# Nanobody variants against a WbqC-like protein

The target is a WbqC-like family protein from Alteromonadales.

Target sequence: MILSVMQPTYLPWLGYFALIQSADKFVFLDDVKLEKSDWHIRNRIKAKNQPLMLSCHVSTPNGRSAATIENTPFVKETVWKKKHLKSIYENYNKTDYFEELFPVLSSVFEKDKLNTVAEFNIALIKALMDYIGINTPTFISSKLSNVEGVKDSRLVSLCNILDCDVYLSPIGAKDYIEEFTPGGQLVKNNIDVYYQNFEHPEYLQRNGNFESHLSVIDCLFNIGPSKANELIKCSTKKAHHYADFY

Starting nanobody, numbered sequentially: QVQLQESGGGLVQPGGSLRLSCAASGLISSILDMGWFRQAPGKEREFVAMIDVQGDYTDYADSVKGRFTISRDNGKNTVYLQMDSLKPEDTAVYYCAAVLISDMEAFGRSRFTSWGQGTQVTVSS

All structures and binding outcomes here are model predictions, and experiments might show otherwise.

## Variant 1

Q: What does p.Met50Glu + p.Met104Tyr do to the starting nanobody?

A: Computed binding goes down. Originally, Met50 in CDR2 rests against target Ser37, and Met104 in CDR3 against target Trp39 and His213. The variant cannot be placed reliably, so whether the added charge or the rigid ring is responsible stays unknown.

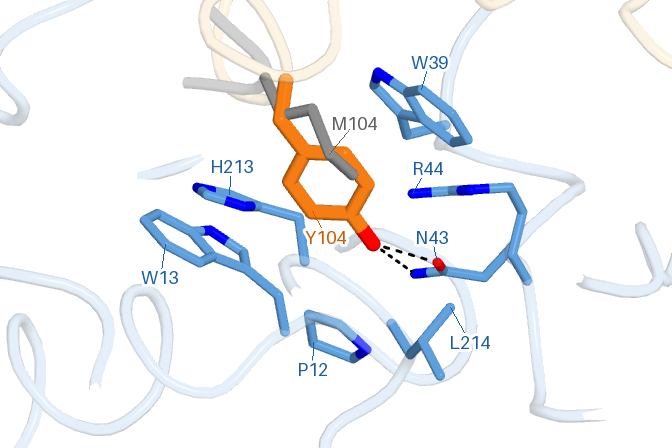
p.Met104Tyr near target Trp39 and His213, with the old side chain gray, the new one orange and target residues blue. Each close-up shows one of several predicted models, with close polar atoms joined by dashes; the text follows the consensus of the predictions, so the two can differ.

## Variant 2

Q: How does p.Asp59Glu + p.Ser102Asp compare with the start?

A: Predicted binding is about level, and the start remains the running best. In CDR2, Glu59 keeps the salt bridge to target Arg64 and adds a hydrogen bond to Ser37, but approaches the like-charged Glu35, so gains and costs may cancel. CDR3 position 102 only grazes target His213 either way.

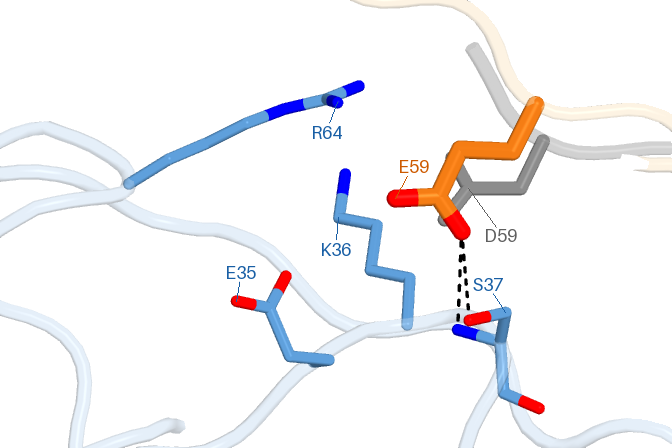
p.Asp59Glu with target Glu35, Ser37 and Arg64.

## Variant 3

Q: What comes of p.Glu105Asp + p.Arg109Glu in CDR3?

A: It far outperforms the start in silico and becomes the running best. Glu105 hydrogen-bonded to the backbone of target Ile171 and Gly172. The shorter Asp105 bonds to Trp13 instead and adds Met6 to its packing against Trp13 and Pro170. Position 109 has no lasting contact, which suggests a better fit at 105, although the charge reversal could also contribute.

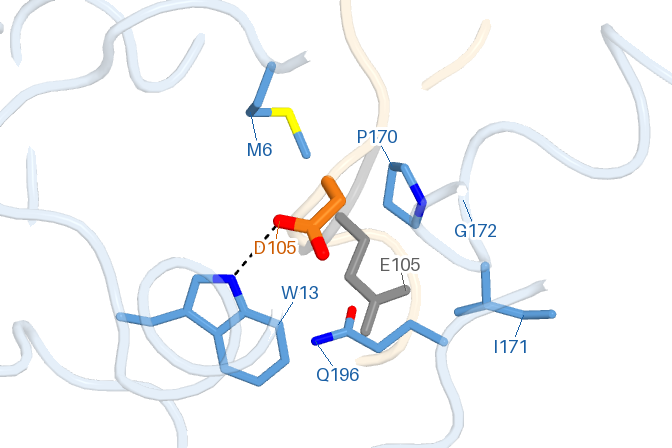
p.Glu105Asp with target Met6, Trp13, Pro170, Ile171 and Gly172.

## Variant 4

Q: With those mutations carried forward, how does p.Tyr57Leu + p.Gly108Asn fare?

A: It is a poorer predicted binder and is dropped. In CDR2, Leu57 still touches target Lys36 and Arg42 and gains Ile41, but loses tyrosine's hydrogen bond to the Lys36 backbone and its packing on Met53 and Ser55. In CDR3, Asn108 lacks glycine's backbone bond to target Asp38. Either loss might explain why the nanobody shifts position.

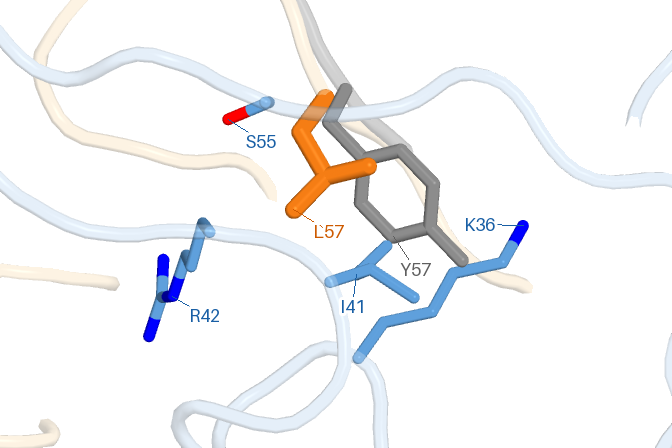
p.Tyr57Leu with target Lys36, Ile41, Arg42 and Ser55, the old binder overlaid on the new pose.

## Variant 5

Q: What is the effect of p.Gln54Phe + p.Asp56Ser in CDR2?

A: The pair is favored by the calculation and joins the running best. Phe54 lies against target Gln50 and Pro51, as glutamine did, without the hydrogen bond to the Pro51 backbone. Ser56 removes a charge and only brushes target Met53. Aromatic rings often suit proline, but the contacts do not clearly explain the gain.

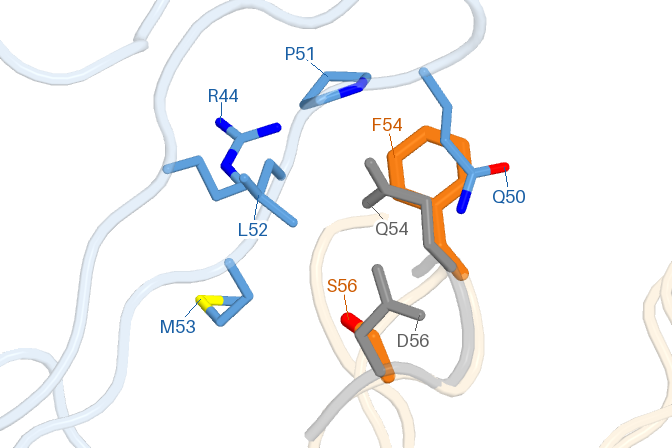
p.Gln54Phe + p.Asp56Ser with target Gln50, Pro51 and Met53.

## Variant 6

Q: What happens with p.Ser56Trp + p.Arg111Gln?

A: This variant is far less likely to bind, by the model, and is discarded. Arg111 in CDR3 had a salt bridge to target Asp38 and a hydrogen bond to the Ser37 backbone. No dependable structure emerges, so the lost charge and the bulk of Trp56 are both only possible causes.

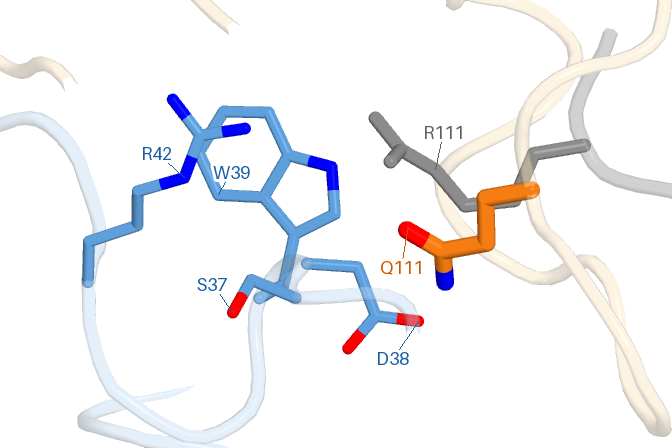
p.Arg111Gln near target Ser37, Asp38 and Arg42.

## Variant 7

Q: How does p.Phe54Leu + p.Asp59Ala compare with the running best?

A: Computed binding is essentially unchanged, so the running best stays. Leu54 keeps target Pro51 but loses Gln50. Ala59 still touches target Lys36 and Ser37, giving up the Ser37 hydrogen bond and the Arg64 salt bridge. The nanobody's framework Asp62 now pairs with Arg64, perhaps compensating.

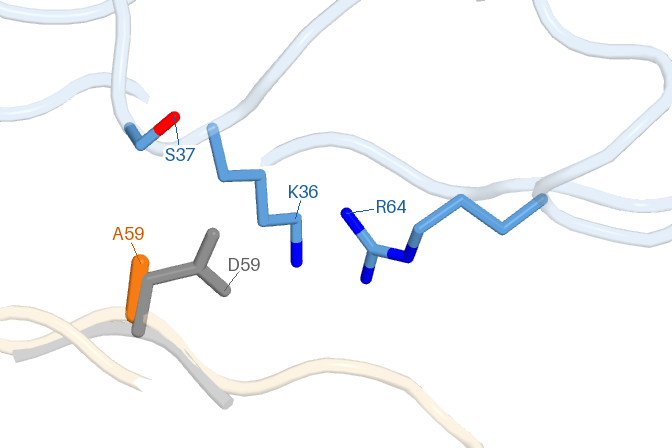
p.Asp59Ala with target Lys36, Ser37 and Arg64.

## Variant 8

Q: What does p.Asp105Thr + p.Ala106Asn do in CDR3?

A: Computed binding drops sharply, and neither mutation is kept. Thr105 retains target Met6 and Pro170 but leaves Trp13 entirely, bonding to the Gly172 backbone instead. Position 106 touches target Gly172 before and after. Branched threonine may be the wrong shape to engage Trp13, though Asn106 could share the blame.

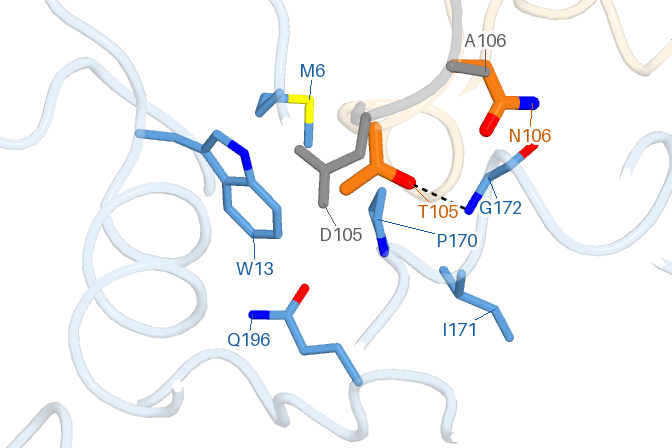
p.Asp105Thr + p.Ala106Asn with target Met6, Trp13, Pro170 and Gly172.

## Variant 9

Q: And p.Val99Ala + p.Ile101Lys, also in CDR3?

A: This is a better predicted binder and becomes the running best. Ile101 simply lay against target His213. Lys101 keeps that contact while its long, charged side chain adds a salt bridge to Glu211 and a hydrogen bond to Ser212. Position 99 has no persistent target contact, so lysine is the likelier contributor.

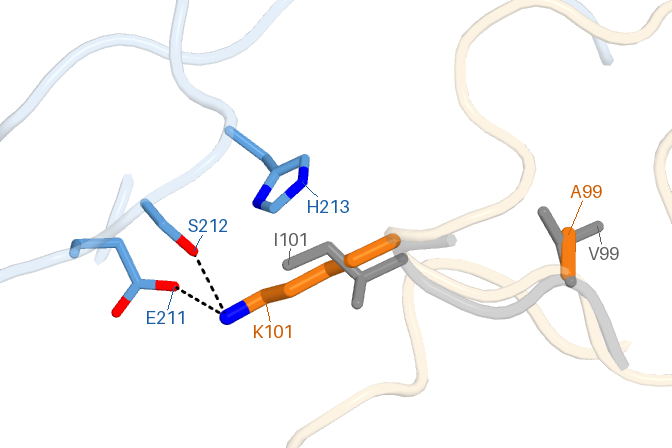
p.Ile101Lys + p.Val99Ala with target Glu211, Ser212 and His213.

## Variant 10

Q: Where does p.Tyr57Phe + p.Arg111Thr lead?

A: It is strongly disfavored by the calculation and is set aside. Lacking the hydroxyl, Phe57 loses target Lys36 while staying against Arg42, Met53 and Ser55. Thr111 hydrogen-bonds to target Asp38 but has no salt bridge or bond to Ser37. The nanobody moves, plausibly because its hold on this target loop weakens.

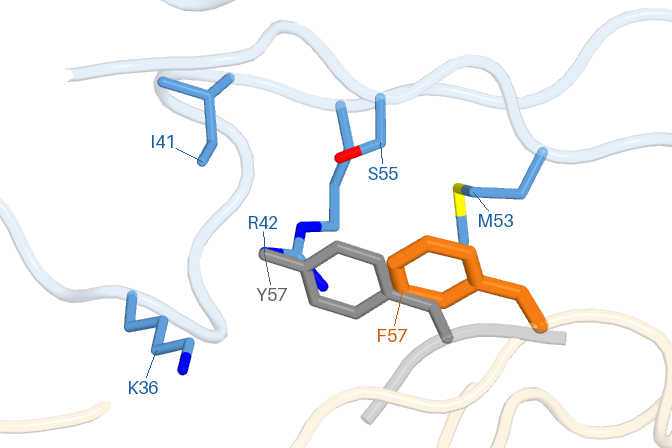
p.Tyr57Phe with target Lys36, Arg42, Met53 and Ser55.

## Variant 11

Q: What follows from p.Asp52Asn + p.Phe54Gln in CDR2?

A: It roughly ties in silico and is not adopted. Asn52 touches target Met53 as aspartate did, while Gln54 keeps Gln50 but loses Pro51. Position 54 appears tolerant, which cautions against crediting phenylalanine alone for variant 5.

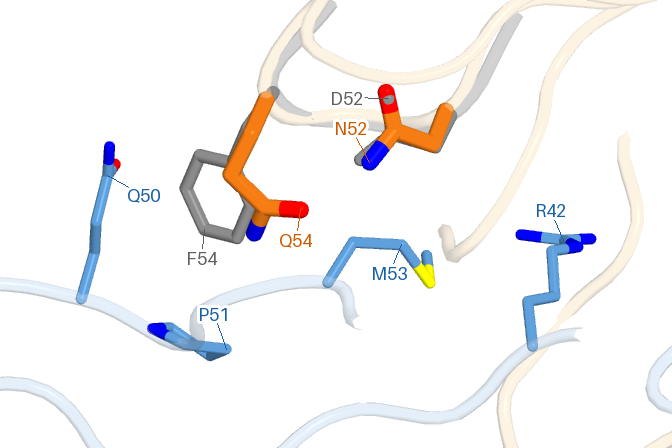
p.Phe54Gln + p.Asp52Asn with target Gln50, Pro51 and Met53.

## Variant 12

Q: How does p.Ser56Val + p.Arg111Ala fare?

A: It underperforms the running best in silico and is dropped. Neither new residue holds a target contact. Serine only grazed target Met53, so losing arginine's bonds to target Ser37 and Asp38 seems the larger cost.

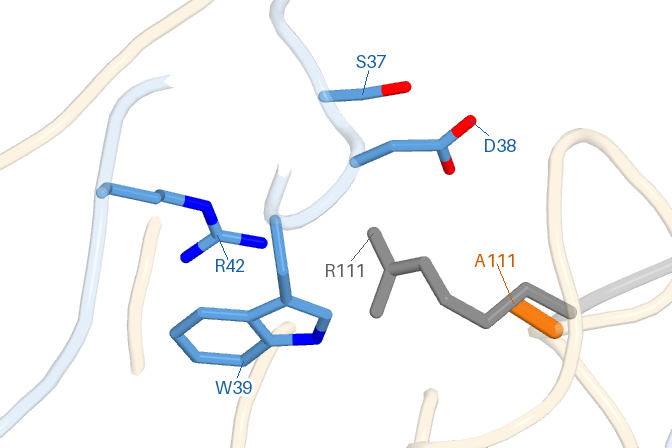
p.Arg111Ala with target Ser37, Asp38 and Arg42.

## Variant 13

Q: What is the result of p.Leu32Gln + p.Tyr57Arg?

A: The pair is less likely to bind, by the model, and is not kept. In CDR1, Gln32 retains target Trp39 and adds a hydrogen bond to Arg44. Arg57 preserves the bond to the target's Lys36 backbone but loses all of tyrosine's packing. That bond alone seems insufficient, and a positive charge may sit poorly near target Lys36 and Arg42.

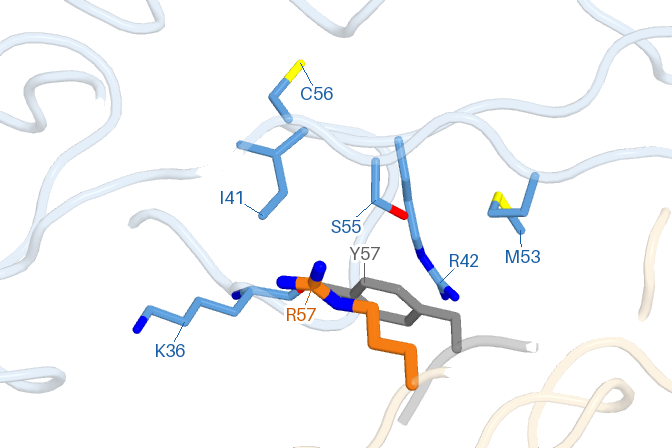
p.Tyr57Arg with target Lys36, Arg42, Met53 and Ser55.

## Variant 14

Q: What about p.Asp33Gln + p.Ser56His?

A: It is a much poorer predicted binder, so the running best stands. In CDR1, Gln33 trades the salt bridge with target Arg42 for a hydrogen bond to the Ser37 backbone. Nanobody Asp52 pairs with Arg42 instead but leaves Met53, and His56 finds no lasting partner. The rearranged charge pairing or the larger residue at 56 may be costly.

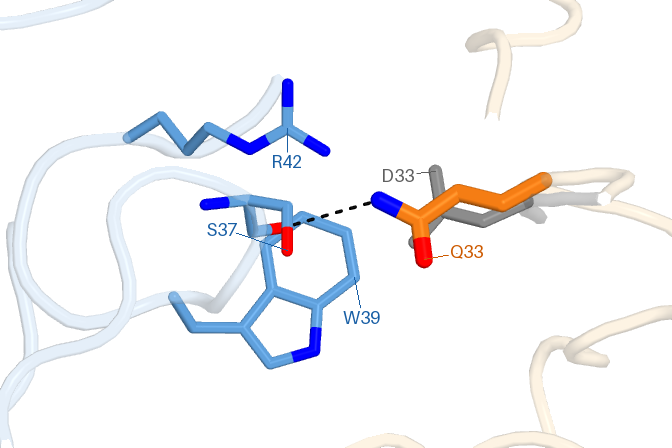
p.Asp33Gln with target Ser37, Trp39 and Arg42.

## Variant 15

Q: How does p.Leu32Tyr + p.Lys101Gln compare?

A: Computed binding goes down, and the pair is discarded. Tyr32 adds target Arg44 to its contact with Trp39. Gln101 keeps target Ser212 and His213 but, being neutral, loses the Glu211 salt bridge. Nanobody Asp105 also leaves target Trp13 and Met6, so either loss could matter.

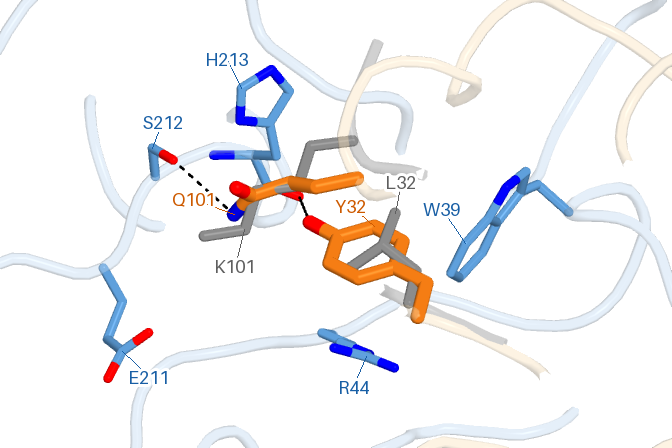
p.Lys101Gln + p.Leu32Tyr with target Trp39, Arg44, Glu211, Ser212 and His213.

## Variant 16

Q: What does p.Asp59Glu + p.Arg111Asn bring?

A: It underperforms badly in silico and is not carried forward. The nanobody shifts, leaving Glu59 just skimming target Lys36, without the Arg64 salt bridge. Asn111 still bonds to the target's Ser37 backbone but forms no salt bridge with Asp38. Glu59 was tolerated in variant 2, which points toward the missing arginine.

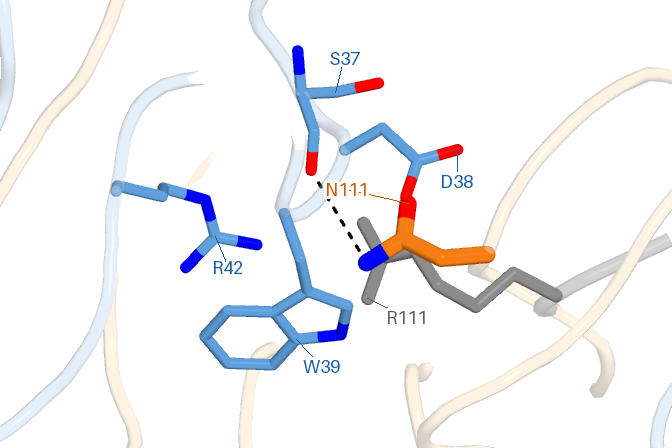
p.Arg111Asn with target Ser37, Asp38 and Arg42.

## Variant 17

Q: What changes with p.Asp59Ser + p.Asp105Asn?

A: Predicted binding holds about steady, and the running best stays. Ser59 loses the salt bridge to target Arg64, which nanobody Asp62 again takes over. Asn105 preserves aspartate's packing and its hydrogen bond to target Trp13, adding bonds to Gln196 and the Gly15 backbone. Shape and hydrogen bonding seem more important here than charge.

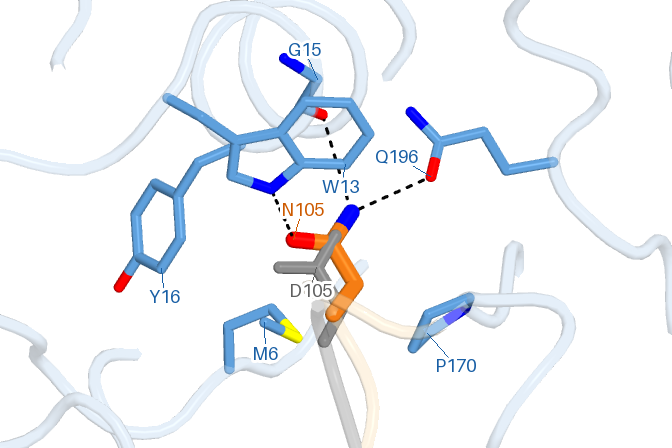
p.Asp105Asn with target Met6, Trp13, Gly15, Pro170 and Gln196.

## The final design and what the predictions favor

The overall best is variant 9, a far better predicted binder than the start, with a confidently modelled interface. It carries p.Gln54Phe + p.Asp56Ser + p.Val99Ala + p.Ile101Lys + p.Glu105Asp + p.Arg109Glu.

Final sequence: QVQLQESGGGLVQPGGSLRLSCAASGLISSILDMGWFRQAPGKEREFVAMIDVFGSYTDYADSVKGRFTISRDNGKNTVYLQMDSLKPEDTAVYYCAAALKSDMDAFGESRFTSWGQGTQVTVSS

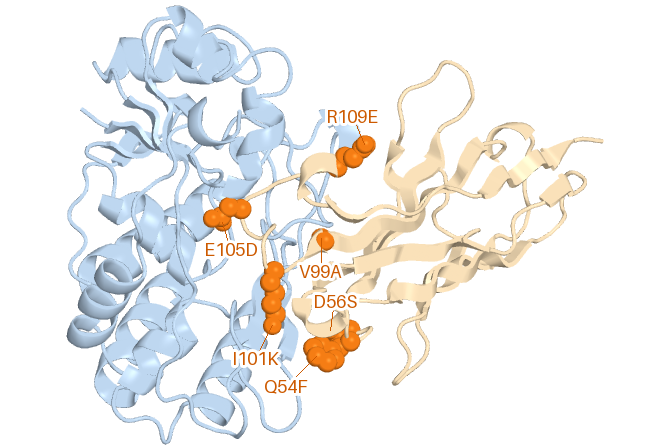
The final complex, with the target pale blue, the nanobody pale orange and side chains that differ from the start as orange spheres.

Mutations came in pairs, so individual preferences are inferences. The predictions favor complementary charges: nanobody Arg111 for target Asp38, Lys101 for Glu211, and Asp33 for Arg42. They favor a short aspartate or asparagine at nanobody position 105 to engage target Trp13, and tyrosine at 57, whose ring packs while its hydroxyl can reach the target's Lys36 backbone. Nanobody Met104 and the never-mutated Phe107 supply hydrophobic packing around target Trp39 and Met6, respectively.

Nanobody positions 54 and 59 appear flexible. The predictions advise against replacing Arg111 or Tyr57, neutralizing Asp33 or Lys101, or putting threonine at 105, and more tentatively against replacing Leu32 or Gly108 or enlarging Ser56.